User: Which surface does my 63-residue minibinder cover on its target, the Mycobacterium anti-anti-sigma regulatory factor?
Target: MAPALTLNTDRGADGTPRVVVAGEIDLSNTAELTRALIDARAGSRAPMTVDLSAVKYIDSAGINVLFDHAEEIDRLHVIVHPLLFRVLTISGLSKIAIVESADPPLDGHGPGS
Starting binder: QRLRFLEFYSKEDIEEYKELFVQFEGTEEEFEELIEEMERKLPSIKEEREFFLRLIVPLLYLQ

A model of the two together, with the target as the first chain:
Amino acid sequence: MAPALTLNTDRGADGTPRVVVAGEIDLSNTAELTRALIDARAGSRAPMTVDLSAVKYIDSAGINVLFDHAEEIDRLHVIVHPLLFRVLTISGLSKIAIVESADPPLDGHGPGS
Amino acid sequence: QRLRFLEFYSKEDIEEYKELFVQFEGTEEEFEELIEEMERKLPSIKEEREFFLRLIVPLLYLQ
């Protein structure tokens, strides 16, 4: 059975590592997320981005992975789907990371923009 | 000295969490008791955060 998690690593416009996540994050797949973040960091404390704009659900286990990595690097940027913006900011992640909402509701309804 | 859950979250954060808890789970007194028990039982801010997020995150989806 395929888990509902897809992970890809590339570089943002500023050259920082970026991990792009799609699907749902929960306890069943947080180990995969952790591995992807560790690999993208490659032992560096340099800033990085986690793009969750295609993630519509994250549980407490997933949020704690983000907390753990935010403590390990100089500046973690987290891009979130608008549905999750309050979930991540109210959890307190924004106190130690930069949490930004993704573009408005084009995802899932925006066929070509 | 408490460099624990209550110092990481602002008073405004705590009040919002309490309102969510009261709406869906229990009473203000029960919320206060849970926070005190968490701080008594759990050995680190990380474990306090993990326990607390398990309580609160589901409620954020109910709004």

Reply: It covers a mostly helical surface, where the target's hydrophobic Ile63, Phe67, Val87 and Ile90 lie alongside its charged Asp68, Glu71, Arg86 and Lys95. The binder meets it with helices 1 and 3 and an N-terminal loop. All structures and effects here are computed predictions, not measurements.

User: Is tyrosine in place of the binder's Val57 something I'd regret ordering?

Reply: Probably; predicted binding gets far worse. Val57, on helix 3, rests against the target's Asp59, Ser60 and Ile63, and the variant has no reliable placement. The ring may be too bulky there.

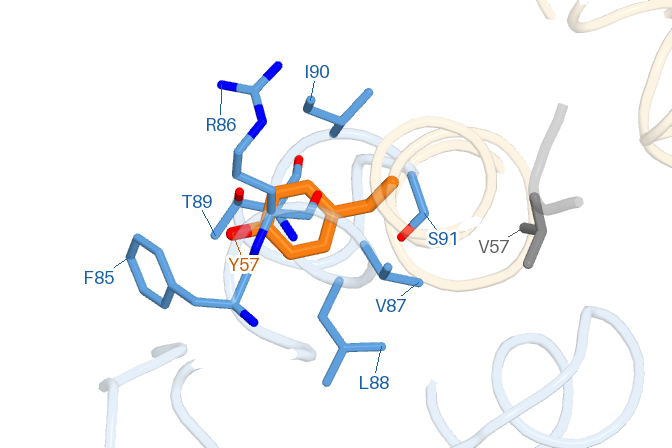
Tyrosine (orange) in place of Val57 (gray), overlaid on the parent pose, with target residues including Arg86, Val87 and Ile90 in blue. These views use one predicted model apiece and draw its polar contacts as dashes; a bond that most other predictions lack is treated as absent in the text.

User: Should serine in place of Arg49 go into affinity maturation?

Reply: No; it seems to undermine predicted binding severely. From helix 3, Arg49 hydrogen-bonds to the target's Asn64, lies against Phe67 and forms salt bridges with Asp68 and Glu71. Short, neutral serine presumably cannot replace these, and the pose becomes uncertain.

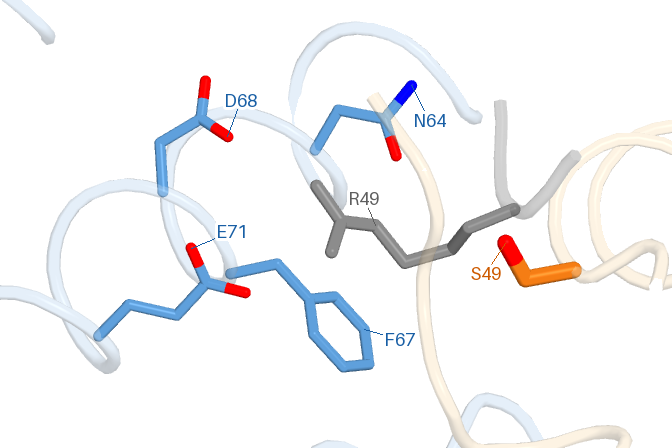
Serine in place of Arg49, with target Asn64, Phe67, Asp68 and Glu71.

User: How's binding affected by glutamine in place of Leu53?

Reply: Very negatively, in the prediction. This helix 3 leucine nestles against the target's Ile63, Phe67 and Ser91. With glutamine no convincing complex forms, probably because burying a polar amide there is costly.

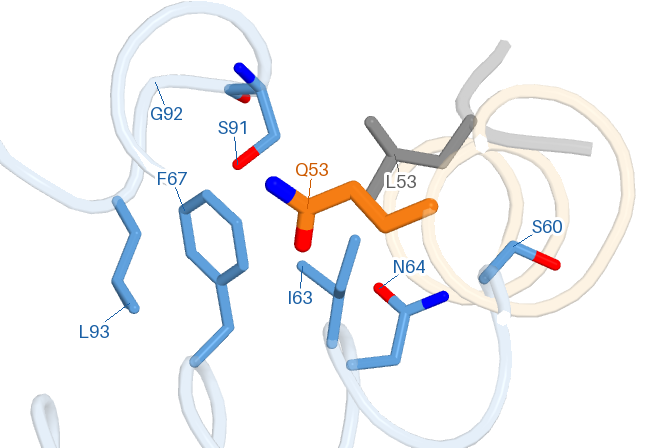
Glutamine in place of Leu53, overlaid on the parent pose, with target Ile63, Phe67 and Ser91.

User: Judge the variant with phenylalanine in place of Tyr9 and glutamate in place of Arg54: does binding drop?

Reply: No, predicted binding climbs, making this the parent sequence for further mutations. Loop residue Tyr9 touches target Ser91 and hydrogen-bonds to its backbone; phenylalanine, lacking the hydroxyl, leans on target Gly92 and Lys95 instead. Binder Phe8 loses its packing against target Phe67 and Gly92. Position 54, on helix 3, only grazes target Ser60 either way. Neither mutation can be credited alone.

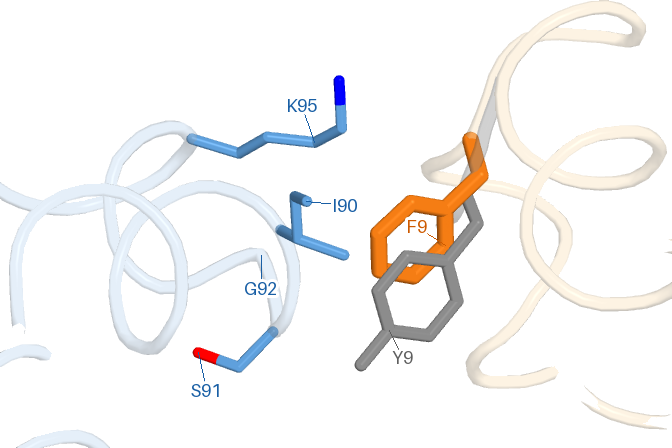
Phenylalanine in place of Tyr9, with target Ser91, Gly92 and Lys95.

User: In which direction does leucine in place of Phe8 push binding?

Reply: Upward, as modelled, and the mutation is kept. Where Phe8 only brushes target Lys95, leucine packs against it. Binder Phe5 also gains contact with target Phe67, and binder Phe9 with target Ser91, so the smaller side chain may let the loop settle.

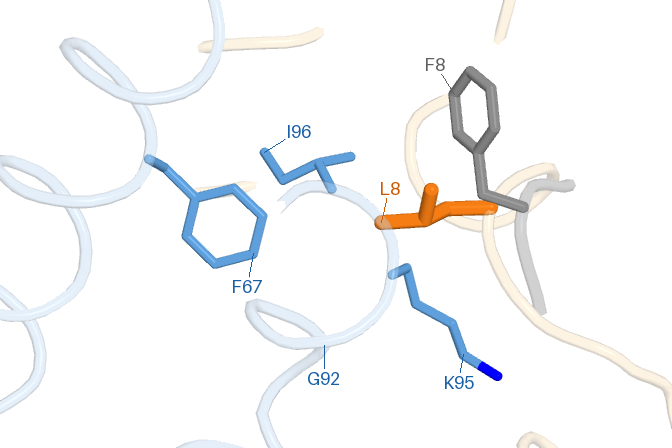
Leucine in place of Phe8, with target Phe67, Gly92 and Lys95.

User: Say whether proline in place of Val57 raises binding.

Reply: It doesn't; predicted binding falls sharply. Valine's fit against target Asp59, Ser60 and Ile63 gives way to an uncertain pose. Proline lacks a backbone amide hydrogen and probably distorts helix 3.

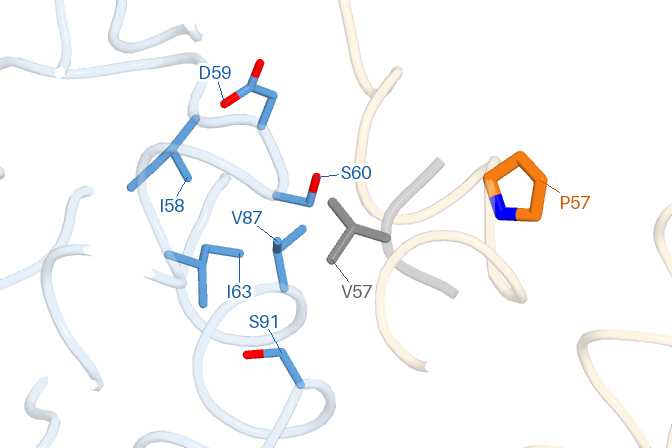
Proline in place of Val57, overlaid on the parent pose, with target Asp59, Ser60 and Ile63.

User: Would I regret ordering valine in place of Glu54?

Reply: Probably; computed binding gets worse. Both residues merely skim target Ser60, so contacts don't explain it. Valine's lower helix propensity might contribute.

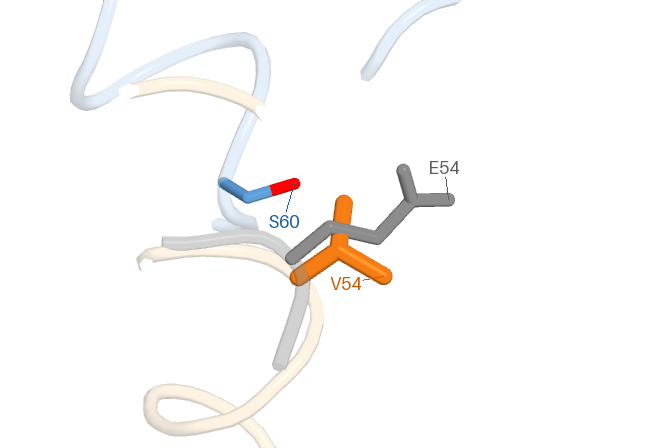
Valine in place of Glu54, with target Ser60.

User: Should aspartate in place of Arg49, with tyrosine in place of Glu54, go into affinity maturation?

Reply: No; the pair is expected to undermine binding badly. The parent's Arg49 engages target Asn64, Phe67 and Asp68, while Glu54 hardly reaches the target; the variant cannot be placed reliably. Aspartate may repel target Asp68, though tyrosine's share is unknown.

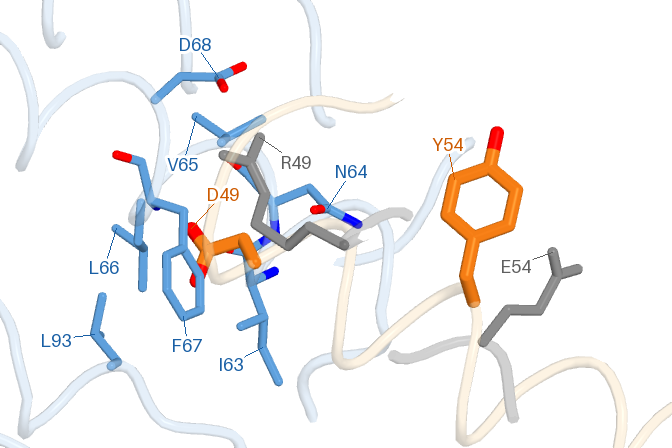
Aspartate in place of Arg49 and tyrosine in place of Glu54, overlaid on the parent pose, with target Asn64, Phe67 and Asp68.

User: How's binding affected by histidine in place of Phe9 plus glutamate in place of Gln63?

Reply: Very negatively, by prediction. Phe9 touches target Ser91, Gly92 and Lys95, but the more polar histidine keeps only Gly92. At the binder's C-terminus, glutamate loses Gln63's hydrogen bond to target Arg86. Binder Leu8 and Val57 also lose packing with target Lys95 and Ser60, respectively. Either mutation could be responsible.

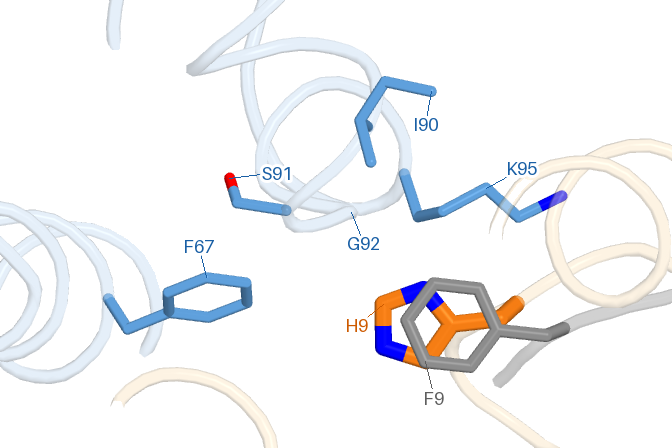
Histidine in place of Phe9, with target Ser91, Gly92 and Lys95.

User: Judge tryptophan in place of Glu50 with proline in place of Leu53: does binding drop?

Reply: Yes, modelled binding drops steeply. In the parent, Glu50 on helix 3 grazes target Asn64, and Leu53 covers target Ile63, Phe67 and Ser91. The variant has no dependable pose. Proline may break the helix, but tryptophan could also contribute.

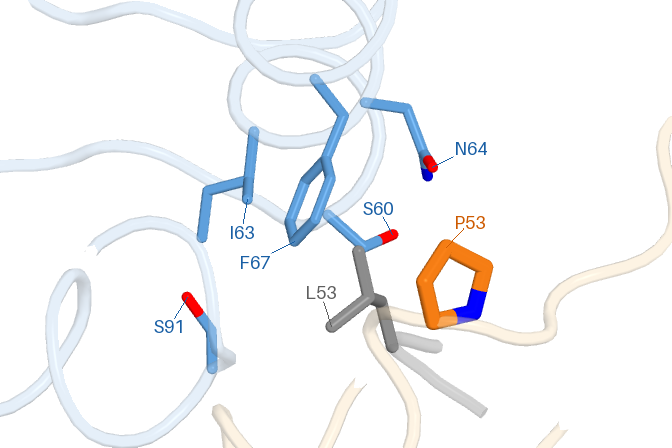
Proline in place of Leu53, overlaid on the parent pose, with target Ile63, Phe67 and Ser91.

User: In which direction do glutamine in place of Asp13 and isoleucine in place of Leu60 push binding?

Reply: Nowhere; predicted binding stays about level, and the parent sequence stands. On helix 1, Asp13's salt bridge to target Lys95 becomes a hydrogen bond, while binder Leu8 trades packing against that lysine for a backbone hydrogen bond. On helix 3, isoleucine keeps leucine's contacts with target Val87 and Ile90 and adds a backbone hydrogen bond to Arg86. Both mutations may be tolerated, or their effects may cancel.

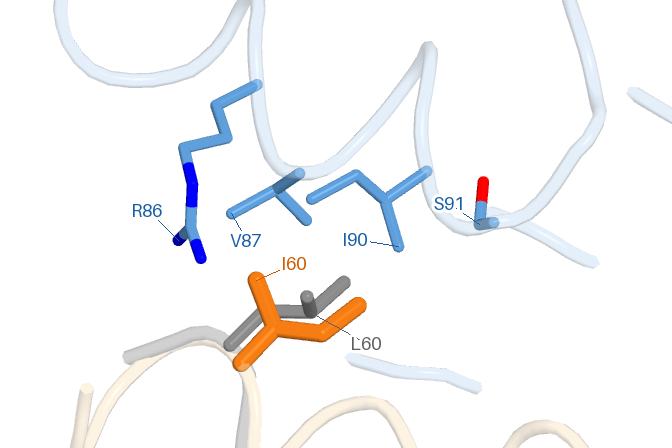
Isoleucine in place of Leu60, with target Arg86, Val87 and Ile90.

User: Say whether serine in place of Leu8 raises binding.

Reply: It doesn't; it greatly lowers computed binding. Leucine lies against target Lys95, which serine scarcely reaches. The loop probably needs a larger nonpolar group beside the lysine's hydrocarbon stem.

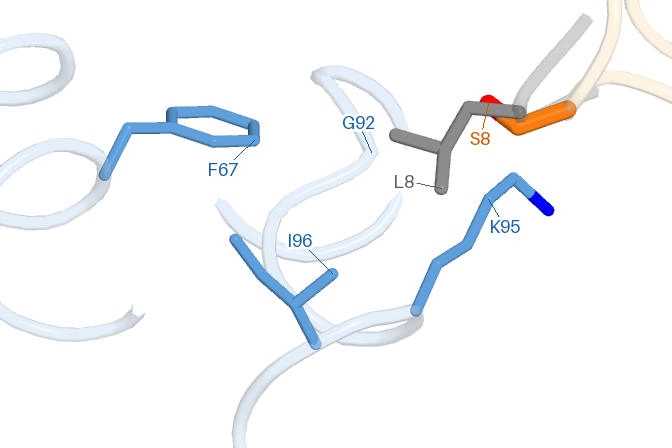
Serine in place of Leu8, with target Phe67, Gly92 and Lys95.

User: Is histidine in place of Tyr17 something I'd regret ordering?

Reply: No, it improves predicted binding and joins the parent sequence. On helix 1, histidine keeps tyrosine's hydrogen bond to the backbone of target Ile90, while packing against that residue passes to binder Glu16. Binder Leu8 gains target Phe67 and Gly92, although binder Phe9 loses target Lys95. The smaller ring may let its neighbours seat better.

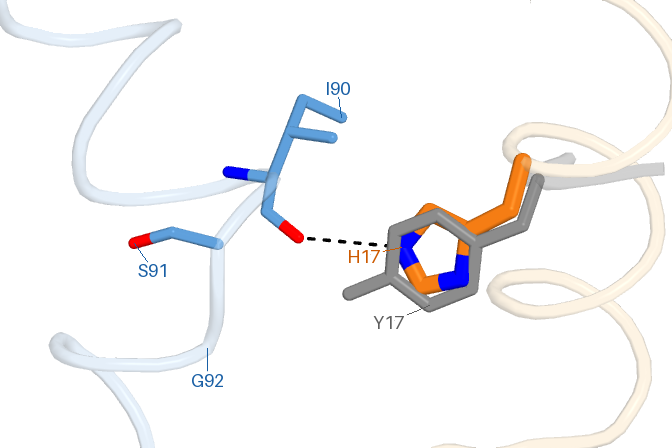
Histidine in place of Tyr17, with target Ile90, Ser91 and Gly92.

User: Should glycine in place of Phe5, with serine in place of Arg49, go into affinity maturation?

Reply: No; predicted binding suffers heavily, and the pose is unresolved. The variant removes the loop ring resting on target Phe67 and the arginine pairing with target Asp68 and Glu71. The serine alone is very damaging in the starting binder, so glycine's cost is unclear.

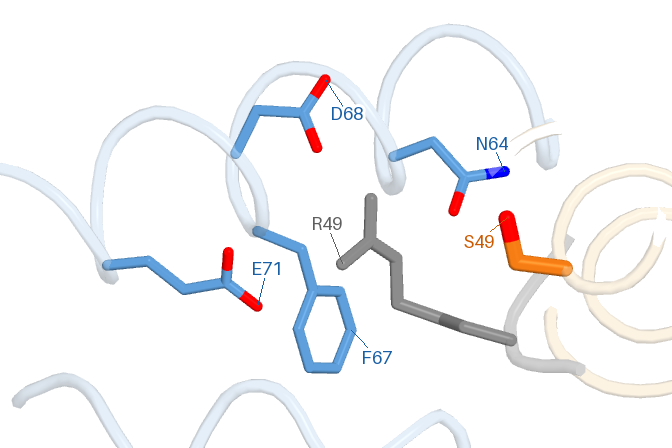
Serine in place of Arg49, overlaid on the parent pose, with target Asn64, Phe67, Asp68 and Glu71.

User: How's binding affected by serine in place of His17?

Reply: Very negatively, as modelled. Histidine's hydrogen bond to target Ile90 disappears with no lasting contact to replace it, and binder Leu8 slips off target Phe67 and Gly92. Serine is probably too short for a gap that both tyrosine and histidine span.

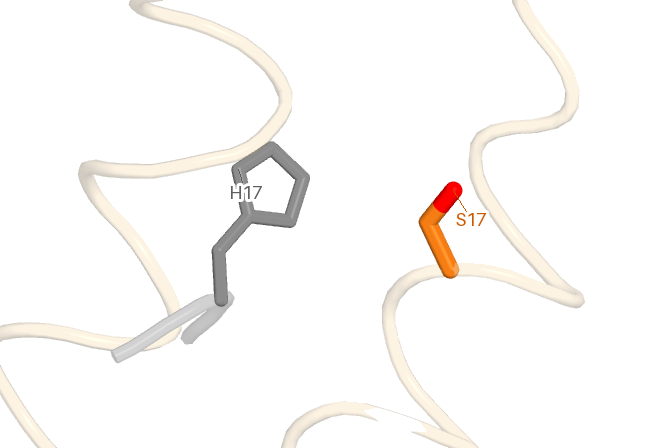
Serine in place of His17, with the parent overlaid on the variant's pose and no target residue close enough to draw.

User: Judge glutamate in place of Gln63 on its own: does binding drop?

Reply: Yes, predicted binding drops a long way. Glutamine hydrogen-bonds to target Arg86, whereas the variant finds no trustworthy pose. Glutamate might be expected to suit an arginine, so this contact doesn't readily explain the loss.

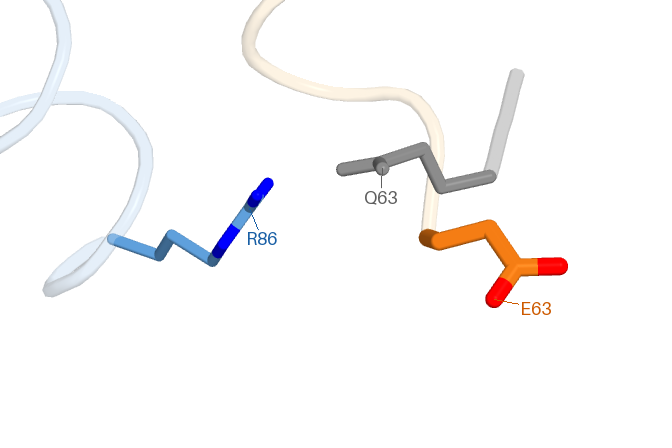
Glutamate in place of Gln63, overlaid on the parent pose, with target Arg86.

User: In which direction does serine in place of Glu50 push binding?

Reply: Steeply downward, in the prediction. Serine gains a hydrogen bond to target Asn64, which glutamate only brushes, and binder Leu53 picks up target Ser60. Binder Gln63 loses its bond to target Arg86, which may matter, but the local contacts don't explain the fall.

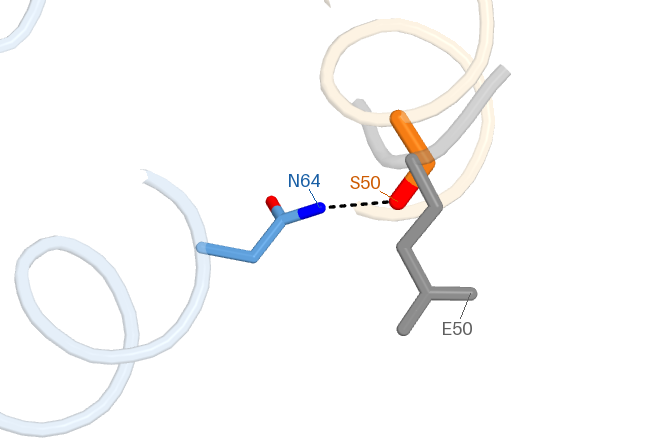
Serine in place of Glu50, with target Asn64.

User: Say whether glutamine in place of Glu50 plus isoleucine in place of Leu60 raises binding.

Reply: It doesn't; computed binding is far lower. The parent's Glu50 skims target Asn64 and its Leu60 covers target Val87 and Ile90, but the variant's placement is uncertain. Isoleucine appears in the earlier neutral pair, which casts suspicion on glutamine without isolating it.

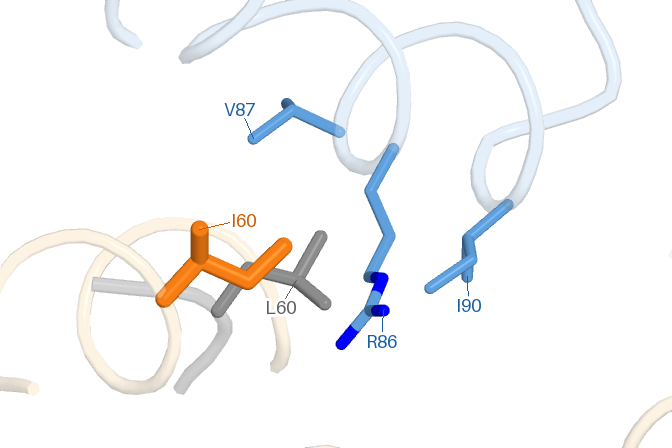
Isoleucine in place of Leu60, with target Arg86, Val87 and Ile90.

User: Would I regret ordering histidine in place of Glu50 with methionine in place of Glu54?

Reply: Probably; predicted binding gets far worse, with no clear pose. The glutamates only graze target Asn64 and Ser60, respectively, so contacts explain little. Their charge may help support helix 3.

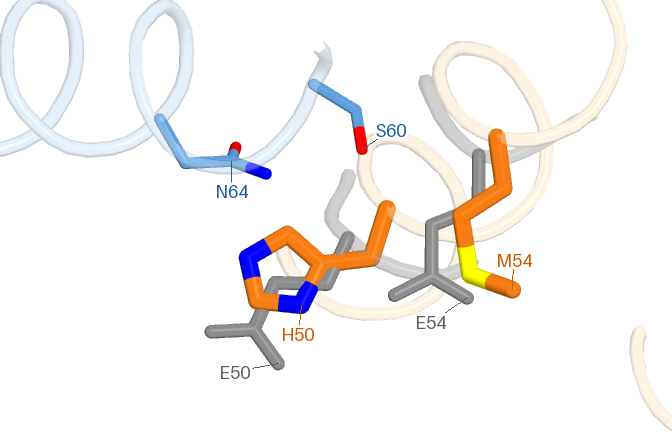
Histidine in place of Glu50 and methionine in place of Glu54, with target Ser60 and Asn64.

User: Which sequence comes out best?

Reply: The one with leucine in place of Phe8, phenylalanine in place of Tyr9, histidine in place of Tyr17 and glutamate in place of Arg54. Its predicted binding is far better than the starting binder's, and its interface is modelled confidently.
Best binder: QRLRFLELFSKEDIEEHKELFVQFEGTEEEFEELIEEMERKLPSIKEEREFFLELIVPLLYLQ

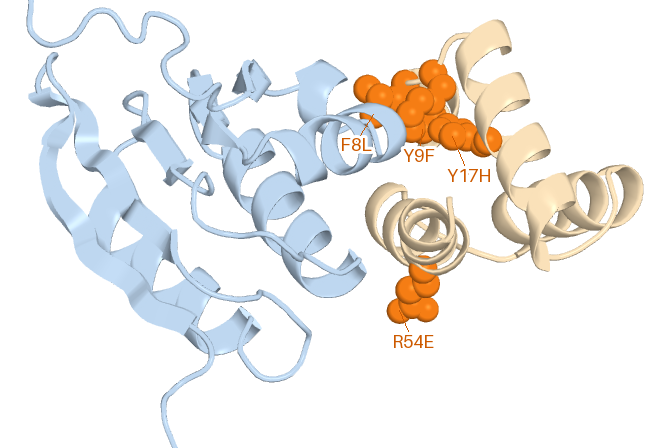
The final complex, with the target pale blue, the binder pale orange and the mutated side chains as orange spheres.

User: What does this target want from a binder?

Reply: The predictions favor an intact helix 3, with a long, positive Arg49 facing the target's Asp68 and Glu71, and nonpolar Leu53 and compact Val57 against target Ile63. Binder Leu60 and Tyr61 extend that face over target Val87, while binder Asp13, Glu16 and Lys46 pair with target Lys95, Arg86 and Asp68, respectively, though no variant isolates these five binder positions.

They also favor a hydrophobic binder loop, particularly leucine at 8, histidine at 17 reaching the backbone of target Ile90, and neutral glutamine at 63 beside target Arg86. The binder's Glu50 and Glu54 are worth keeping despite their slight contacts. The binder mutations they disfavor are proline in helix 3, a bulky ring at 57, a polar residue at 53, and serine at 8, 17, 49 or 50.